# Nanobody design against a Kitasatospora NUDIX domain-containing protein

Target, a NUDIX domain-containing protein from Kitasatospora: MRAPARRSPGPSHDTGPGLHLSTPGGARASPGTKTPPGPTCPEQAPRTDPAEEPWAPHPATSYVLCTDPGDRLLIVQAAGIGTWHLPGGVVEAGESPLDAVRREAREELGLVLDLVPDDLLGTEWAQARREGARDRIVFLWAGPMLSAADTDRIALQERELSAWRWADTGEAQRLLHPAVAARIRTPLQWPGRVTYQETRNGRTDPP

Starting nanobody, numbered sequentially along the chain: QVQLQESGGGLVQAGGSLRLSCAASGNIDDILSLGWYRQAPGKEREFVAAINTLGRTAYADSVKGRFTISRDNAKNTVYLQMNSLKPEDTAVYYCASGSLEYWGQGTQVTVSS

The predicted pose of the binder on its target:
């Protein structure tokens, strides 16, 4: 029993907004319109409503893999649901995925991480796991190798997280959601290069 | 089974340099880091340096600024560049996984004054 685990209440990192399931009852689109002209991206075309853009509004999420000298991974537990995941969260308006993971590490753990673009381990398109949820673009970052002094300074954000701990690879496989465990498998292998992955119905791309 | 093989040890004068290598083979999927430990006669084995699959490094205070650990991803090999060597660096140097489950056989480094 090596890493301390602290329990505190707080919101989940991976839970999307809007668990309320609304019946679709809005006005129907007008499907009988003619085929639109080919795609046009005018540089200065006036825009009256961003929601009229044809692009899918995928949220981005950004997470960090921190390690220790003993080959363990830093994992955090969402308050309420109690699931284990990586430090990180949703990319907010006005910030990049790198900005987001820096902010989340500071907010969730009180850690200041000097991450740079070359620390990117991979990206993933993750299909929504339930009806009404949105597909996500996931960014995964290489965190530092943390010392005991670093972890002694962790200040857990108790509104969102109930605990953090070190987990070896076997513990991480058991504790993390299977999609998260699959996400980190290839980036942790030697040699590490930036990867792109897709997850459908909870499964990573076929071998 | 994982095998770790060190090489590059030898005799060197104080102020000199050596480069150690550690080649890893076998089922290395669960090894997240490789590092160097050393043991001088009559002393306990001590940590020297480590590097992980994410490229992060750690060093003992006694070697910071003099030793550099690096990796060659294509060869599954980790290197320890030892500069400005001192007689107190004389030891058997071992390569090990971060979990300390796997160890090499060791390579002798001797620094003469």
């Amino acid at each position: 029993m090596r890493a301390p685990a602290r329990r505190s209440p707080g919101p989940s990192h991976d839970t999307g907004p809007g668990l309320h399931l609304s019946t679709p009852g809005g006005a129907r689109a007008s499907p009988g319109t003619k085929t639109p002209p080919g795609p046009t991206c005018p540089e200065q075309a006036p825009r009256t409503d961003p929601a009229e853009e044809p692009w899918a509004p995928h949220p981005a999420t950004s997470y960090v893999l921190c390690t220790d000298p003993g080959d363990r991974l830093l994992i955090v537990q969402a308050a309420g649901i109690g699931t284990w995941h990586l430090p990180g969260g949703v990319v907010e308006a006005g910030e990049s995925p790198l900005d987001a993971v820096r902010r989340e590490a500071r907010e969730e753990l009180g850690l200041v991480l000097d991450l740079v673009p070359d620390d990117l381990l991979g990206t993933e398109w993750a299909q929504a796991r339930r009806e009404g949820a949105r597909d996500r673009i996931v960014f995964l970052w290489a965190g530092p190798m943390l010392s005991a002094a670093d972890t002694d300074r962790i200040a857990l954000q108790e509104r969102e997280l109930s605990a953090w701990r070190w987990a070896d690879t076997g513990e991480a496989q058991r504790l993390l959601h299977p999609a998260v465990a699959a996400r980190i498998r290839t980036p942790l292998q030697w040699p590490g290069r930036v990867t792109y992955q897709e997850t459908r119905n909870g499964r990573t791309d076929p071998p | 089974q994982v095998q770790l093989q060190e090489s590059g040890g030898g005799l060197v004068q104080a102020g000199g340099s050596l480069r150690l290598s550690c080649a890893a083979s076998g089922n290395i999927d669960d090894i997240l880091s490789l590092g160097w430990y050393r043991q001088a006669p009559g002393k306990e084995r001590e940590f020297v340096a480590a590097i992980n699959t994410l490229g992060r490094t750690a060093y003992a205070d006694s070697v910071k600024g003099r030793f550099t650990i690096s990796r060659d991803n294509a060869k599954n090999t980790v290197y320890l560049q030892m500069n400005s060597l001192k007689p107190e660096d004389t030891a058997v140097y071992y390569c090990a996984s971060g979990s300390l489950e796997y160890w090499g056989q060791g390579t002798q480094v001797t620094v003469s004054s």

All structures, and all verdicts on how a change affects binding, come from computation rather than experiment.

## CDR2 beside target M145

The first design makes the change A58G in CDR2, where the alanine only grazes target M145. It is predicted to bind more weakly, so the starting nanobody remains the current lead. Glycine still brushes M145, but the binder shifts: its S33, F47 and A50 engage target P69, while its T53 stops packing against target L188, Q189 and W190. A more flexible backbone may allow this poor trade.

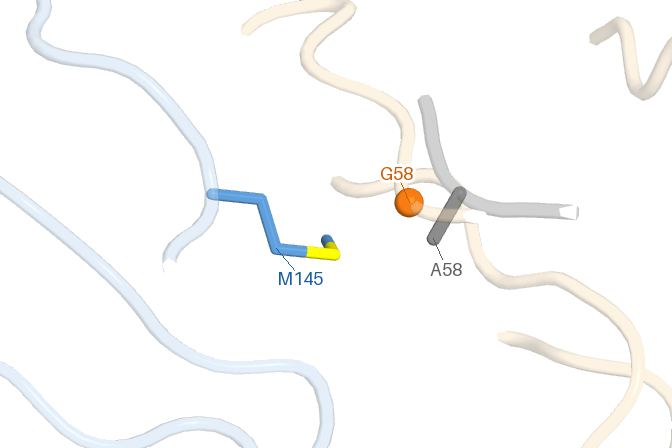
A58G beside target M145, with the old side chain in gray, the new one in orange and the target in blue. Throughout, dashed lines are the polar contacts of just the one model drawn; the text counts only contacts that most of the models share.

N52V replaces a CDR2 asparagine that hydrogen-bonds to target T67 and rests against target M145. The change is computed to be strongly unfavorable. No reliable bound arrangement emerges, so new contacts cannot be read, but the site may need both the shape and the polar amide of asparagine.

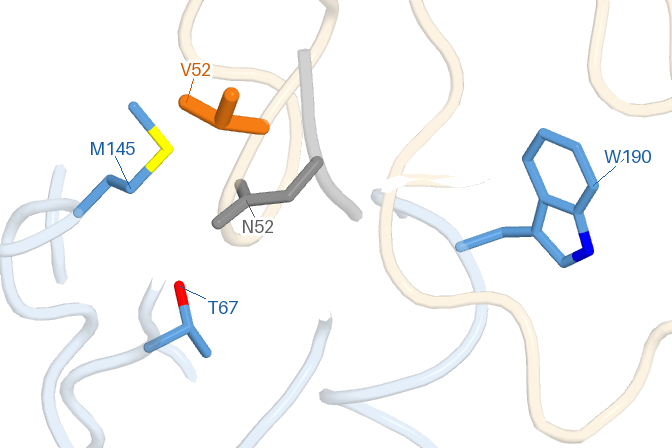
N52V with target T67, M145 and W190.

## CDR1 and CDR3 around target D71

S33F alters a CDR1 serine that hydrogen-bonds to target D71 through both backbone and side chain. Predicted binding is far weaker, and the nanobody cannot be placed with confidence. Phenylalanine has no hydroxyl to offer the carboxylate, and its ring is probably too bulky here.

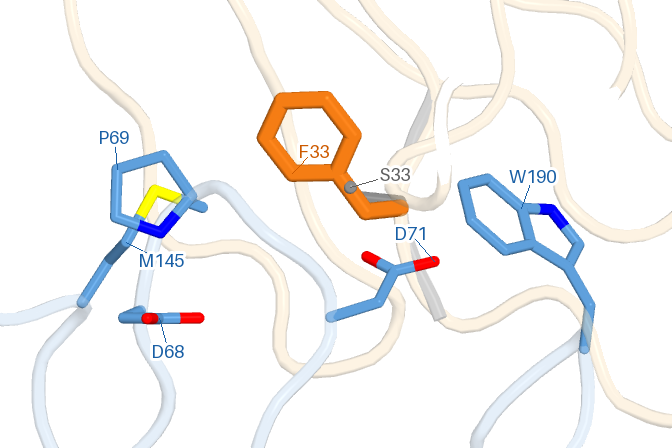
S33F laid onto the earlier design's pose, near target D68, P69 and D71.

In CDR3, G98E changes a glycine that lightly touches target P69, G70 and D71. This design is expected to bind much more weakly, and it yields no trustworthy complex. Glutamate plausibly crowds the target loop and brings a repelling charge close to D71.

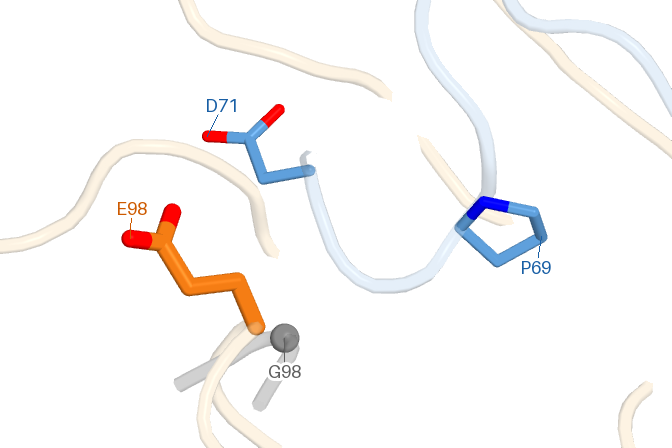
G98E next to target P69 and D71.

## The CDR2 loop and neighboring CDR1

L54M changes a CDR2 leucine that sits on a hydrophobic patch formed by target L65, L121 and A142. The design is predicted to bind more tightly and becomes the current lead. Methionine keeps those contacts and also reaches target L188, while binder A58 settles against target M145. A longer, unbranched side chain probably follows this surface more closely.

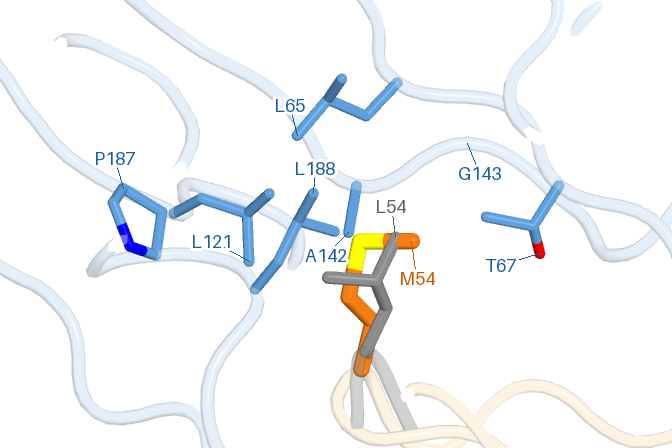
L54M among target L65, L121, A142 and L188.

Next door, T53I replaces a threonine that hydrogen-bonds to the backbone of target L188 and lies against L188, Q189 and W190. The computed effect is unfavorable. Isoleucine retains only the packing with L188, and binder I28 loses touch with target W190. The threonine hydroxyl seems to help hold this target loop in place.

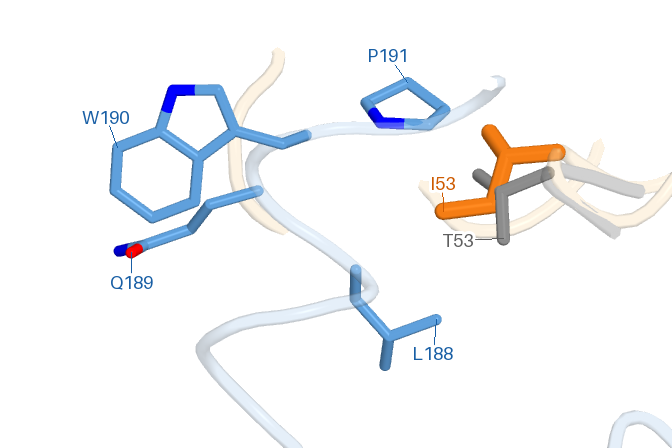
T53I with target L188, Q189, W190 and P191.

L34Y changes a CDR1 leucine in contact with target W190. Modelled binding is weaker than for the current lead. Tyrosine finds no stable partner and the nanobody moves: its S33 gains a hydrogen bond to the backbone of target P69, but its I28 leaves W190 and its T53 lets go of target L188. The aromatic ring is likely too large for this position.

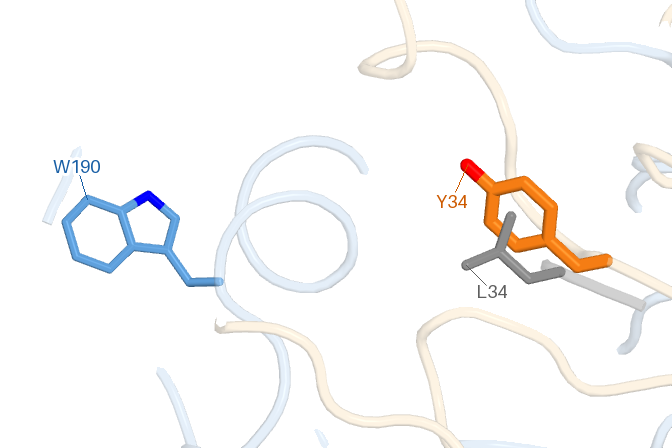
L34Y beside target W190.

R56K swaps a CDR2 arginine that forms a salt bridge with target D119, hydrogen-bonds to the backbone of target A142 and G143, and lies along G143 and P144. The change is computed to be favorable and joins L54M in the current lead. Lysine gives up the backbone hydrogen bonds but keeps the salt bridge and covers A142, G143 and P144. In CDR3, the backbones of binder G98 and S99 now hydrogen-bond to target D71. Perhaps the slimmer cation lets the whole nanobody seat itself better.

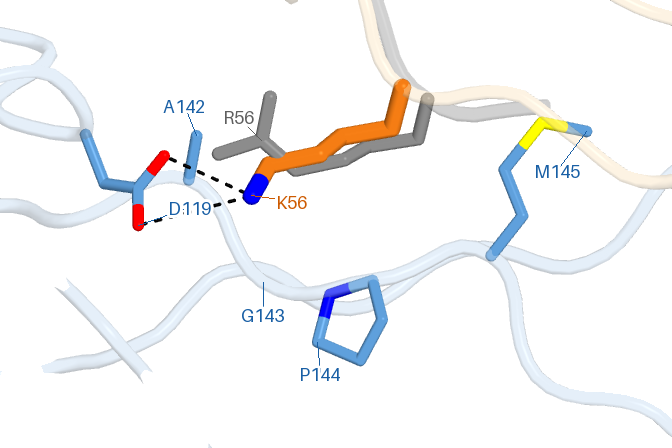
R56K with target D119, A142, G143 and P144.

## CDR1 and CDR2 between target W190 and T67

I28L changes a CDR1 isoleucine that leans on target W190. Predicted binding is essentially unchanged, and the change is not carried forward. Leucine makes the same contact, suggesting that the position of the branch matters little here.

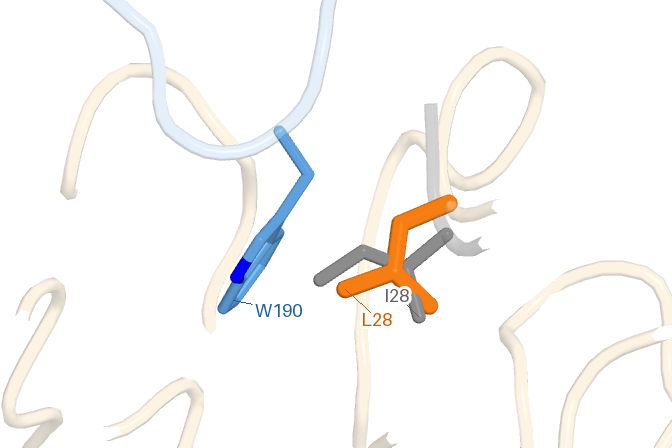
I28L beside target W190.

L32I alters a CDR1 leucine that touches target D71, T169 and L188. Tighter binding is predicted, making this design the current lead. Isoleucine drops T169 while keeping D71 and L188. Nearby, binder I31 gains packing and a backbone-to-backbone hydrogen bond with target W190, and binder T53 reaches target P191. The benefit appears indirect, with the β-branched residue possibly favoring a CDR1 shape that pairs with the target loop.

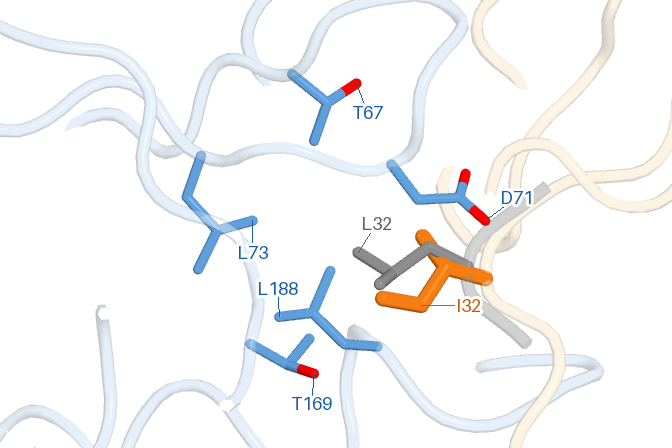
L32I among target D71, L73, T169 and L188.

T53I is now made on this lead, where the threonine hydrogen-bonds to the backbone of target P187 and contacts target L188 through P191. It is again predicted to bind more weakly. Isoleucine touches only L188 and P191. Although the backbone of binder I32 gains a hydrogen bond to target D71, target W190 loses its packing with binder I28 and its backbone pairing with binder D29 and I31. As before, removing the hydroxyl seems to loosen CDR1 as well.

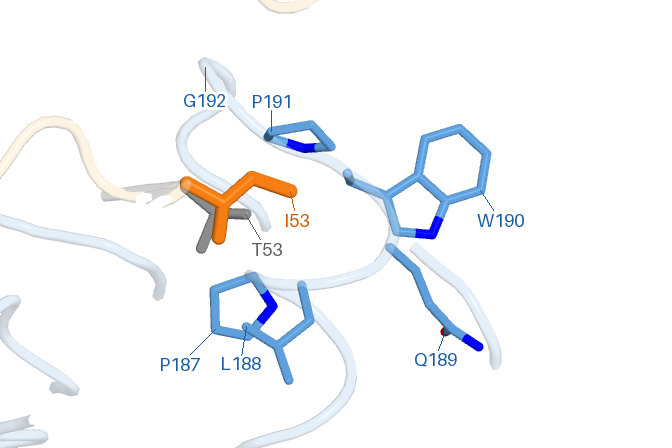
T53I along target residues P187 to G192.

N52L revisits the asparagine that bonds to target T67 and touches target M145. The result is computed to be highly unfavorable. Leucine keeps only the M145 contact. Binder I31 and T53 also lose their hydrogen bonds to the target backbone at W190 and P187, respectively, and binder F47 comes away from target P69. A poor fit at position 52 apparently spreads across the interface.

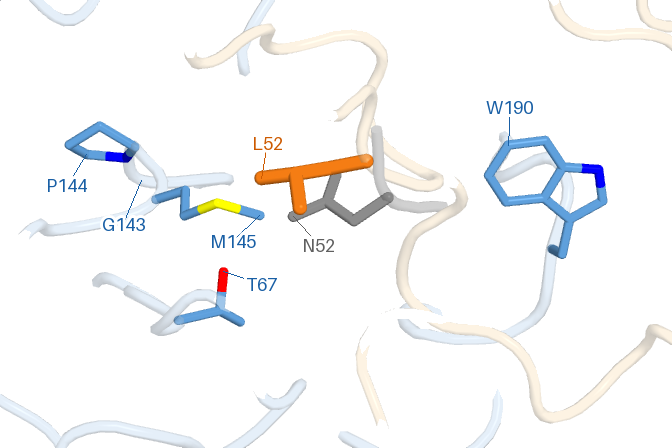
N52L with target T67, G143, P144 and M145.

I31M replaces a CDR1 isoleucine that packs against target W190 and pairs with its backbone. The change is computed to be about neutral, so the current lead keeps isoleucine. Methionine preserves both interactions, probably because the hydrogen bond uses main-chain atoms and either hydrophobic side chain can meet the tryptophan.

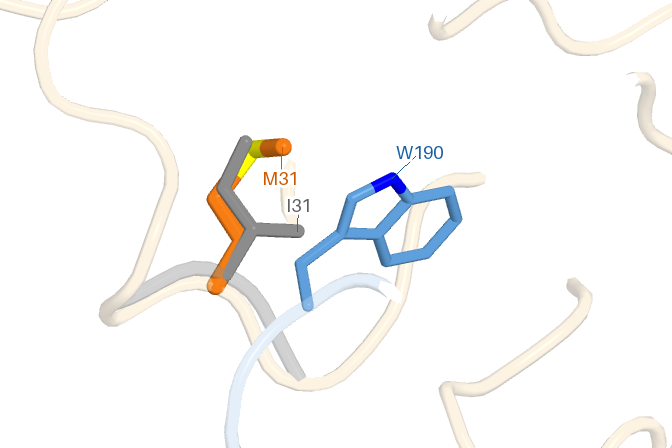
I31M beside target W190.

N52I puts isoleucine in place of the asparagine that engages target T67 and M145. The design is predicted to bind far more weakly, with no dependable placement on the target. Like valine, isoleucine is nonpolar and β-branched, so it likely misses both the chemistry and the shape this site prefers.

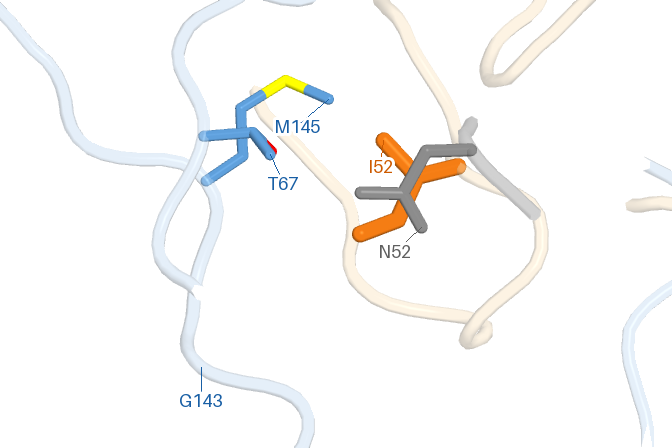
N52I with target T67, G143 and M145.

L34I returns to the CDR1 leucine that rests on target W190. Expected binding stays about level, and the current lead is retained. Isoleucine still contacts W190. Together with the tyrosine result, this suggests that the position suits a medium-sized aliphatic residue.

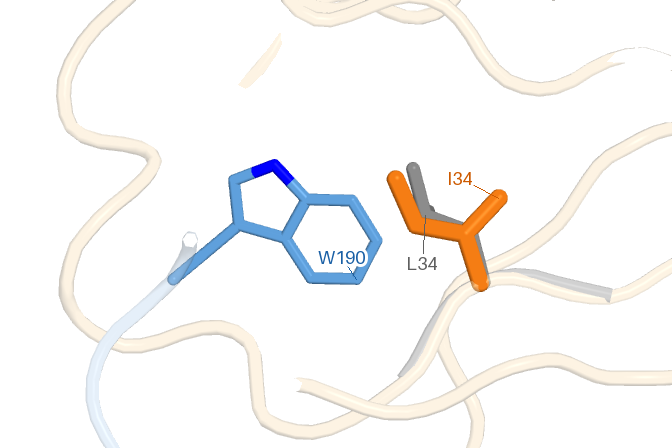
L34I beside target W190.

T53E changes the threonine that bonds to the backbone of target P187 and lies along target L188 through P191. Much weaker binding is predicted. Glutamate touches only target W190, which loses its contact with binder I28 and its backbone hydrogen bonds with binder D29 and I31. A carboxylate cannot donate a hydrogen bond to a backbone carbonyl, and partly burying its charge may explain why it fares worse than isoleucine.

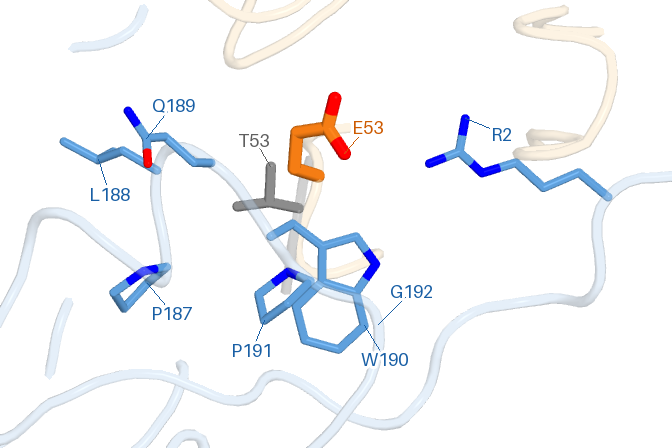
T53E with target R2 and residues P187 to G192.

N52Q adds a methylene to the asparagine that hydrogen-bonds to target T67 and packs against target M145. This change is computed to be very unfavorable. Glutamine keeps both interactions, but the contacts of CDR1 rearrange. Binder D30 gains a salt bridge with target R185, and binder I32 gains a backbone hydrogen bond to target D71 and contact with target L73. Meanwhile, target W190 loses its packing with binder I28 and its backbone pairing with binder D29 and I31. The bond to T67 is therefore probably not enough: the side chain also needs a length that keeps CDR1 in register.

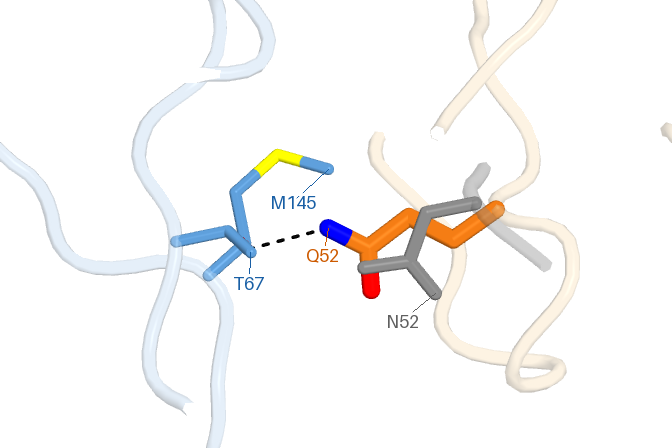
N52Q with target T67 and M145.

## The whole interface

The best design overall is L32I+L54M+R56K. It is predicted to bind far more tightly than the starting nanobody, and its interface is modelled with confidence.

Final sequence: QVQLQESGGGLVQAGGSLRLSCAASGNIDDIISLGWYRQAPGKEREFVAAINTMGKTAYADSVKGRFTISRDNAKNTVYLQMNSLKPEDTAVYYCASGSLEYWGQGTQVTVSS

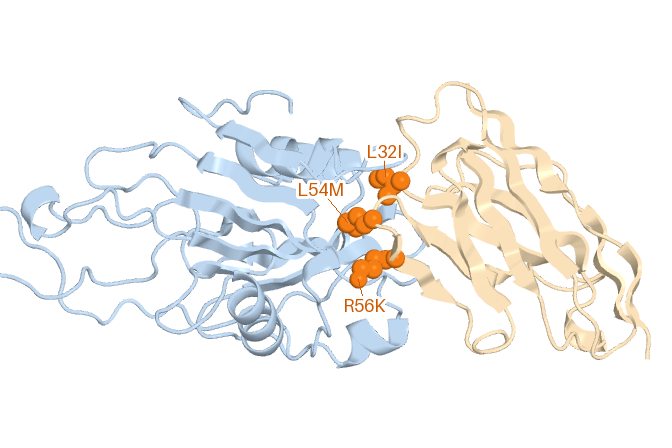
The final complex, with the target in pale blue, the binder in pale orange and the side chains changed by L32I+L54M+R56K as orange spheres.

The predictions favor a binder that encloses target W190 with its I28, I31, L34 and framework R71 and V78, while its D29 and I31 pair with the W190 backbone. Similar hydrophobic residues are tolerated at binder positions 28, 31 and 34, and isoleucine is preferred to leucine at 32. Target D71 is best met by small binder residues, with hydrogen bonds from S33 and the backbones of G98 and S99.

In the binder's CDR2, the predictions favor asparagine at 52 for target T67, threonine at 53 for the backbone around target P187, flexible methionine at 54 for the hydrophobic patch, and lysine at 56 for target D119. They argue against replacing binder N52, even with glutamine, and against isoleucine or glutamate at 53, aromatic bulk at 33 or 34, an acid at 98 and glycine at 58. In these models, contacts gained elsewhere do not make up for a loosened hold on the target's W190 loop.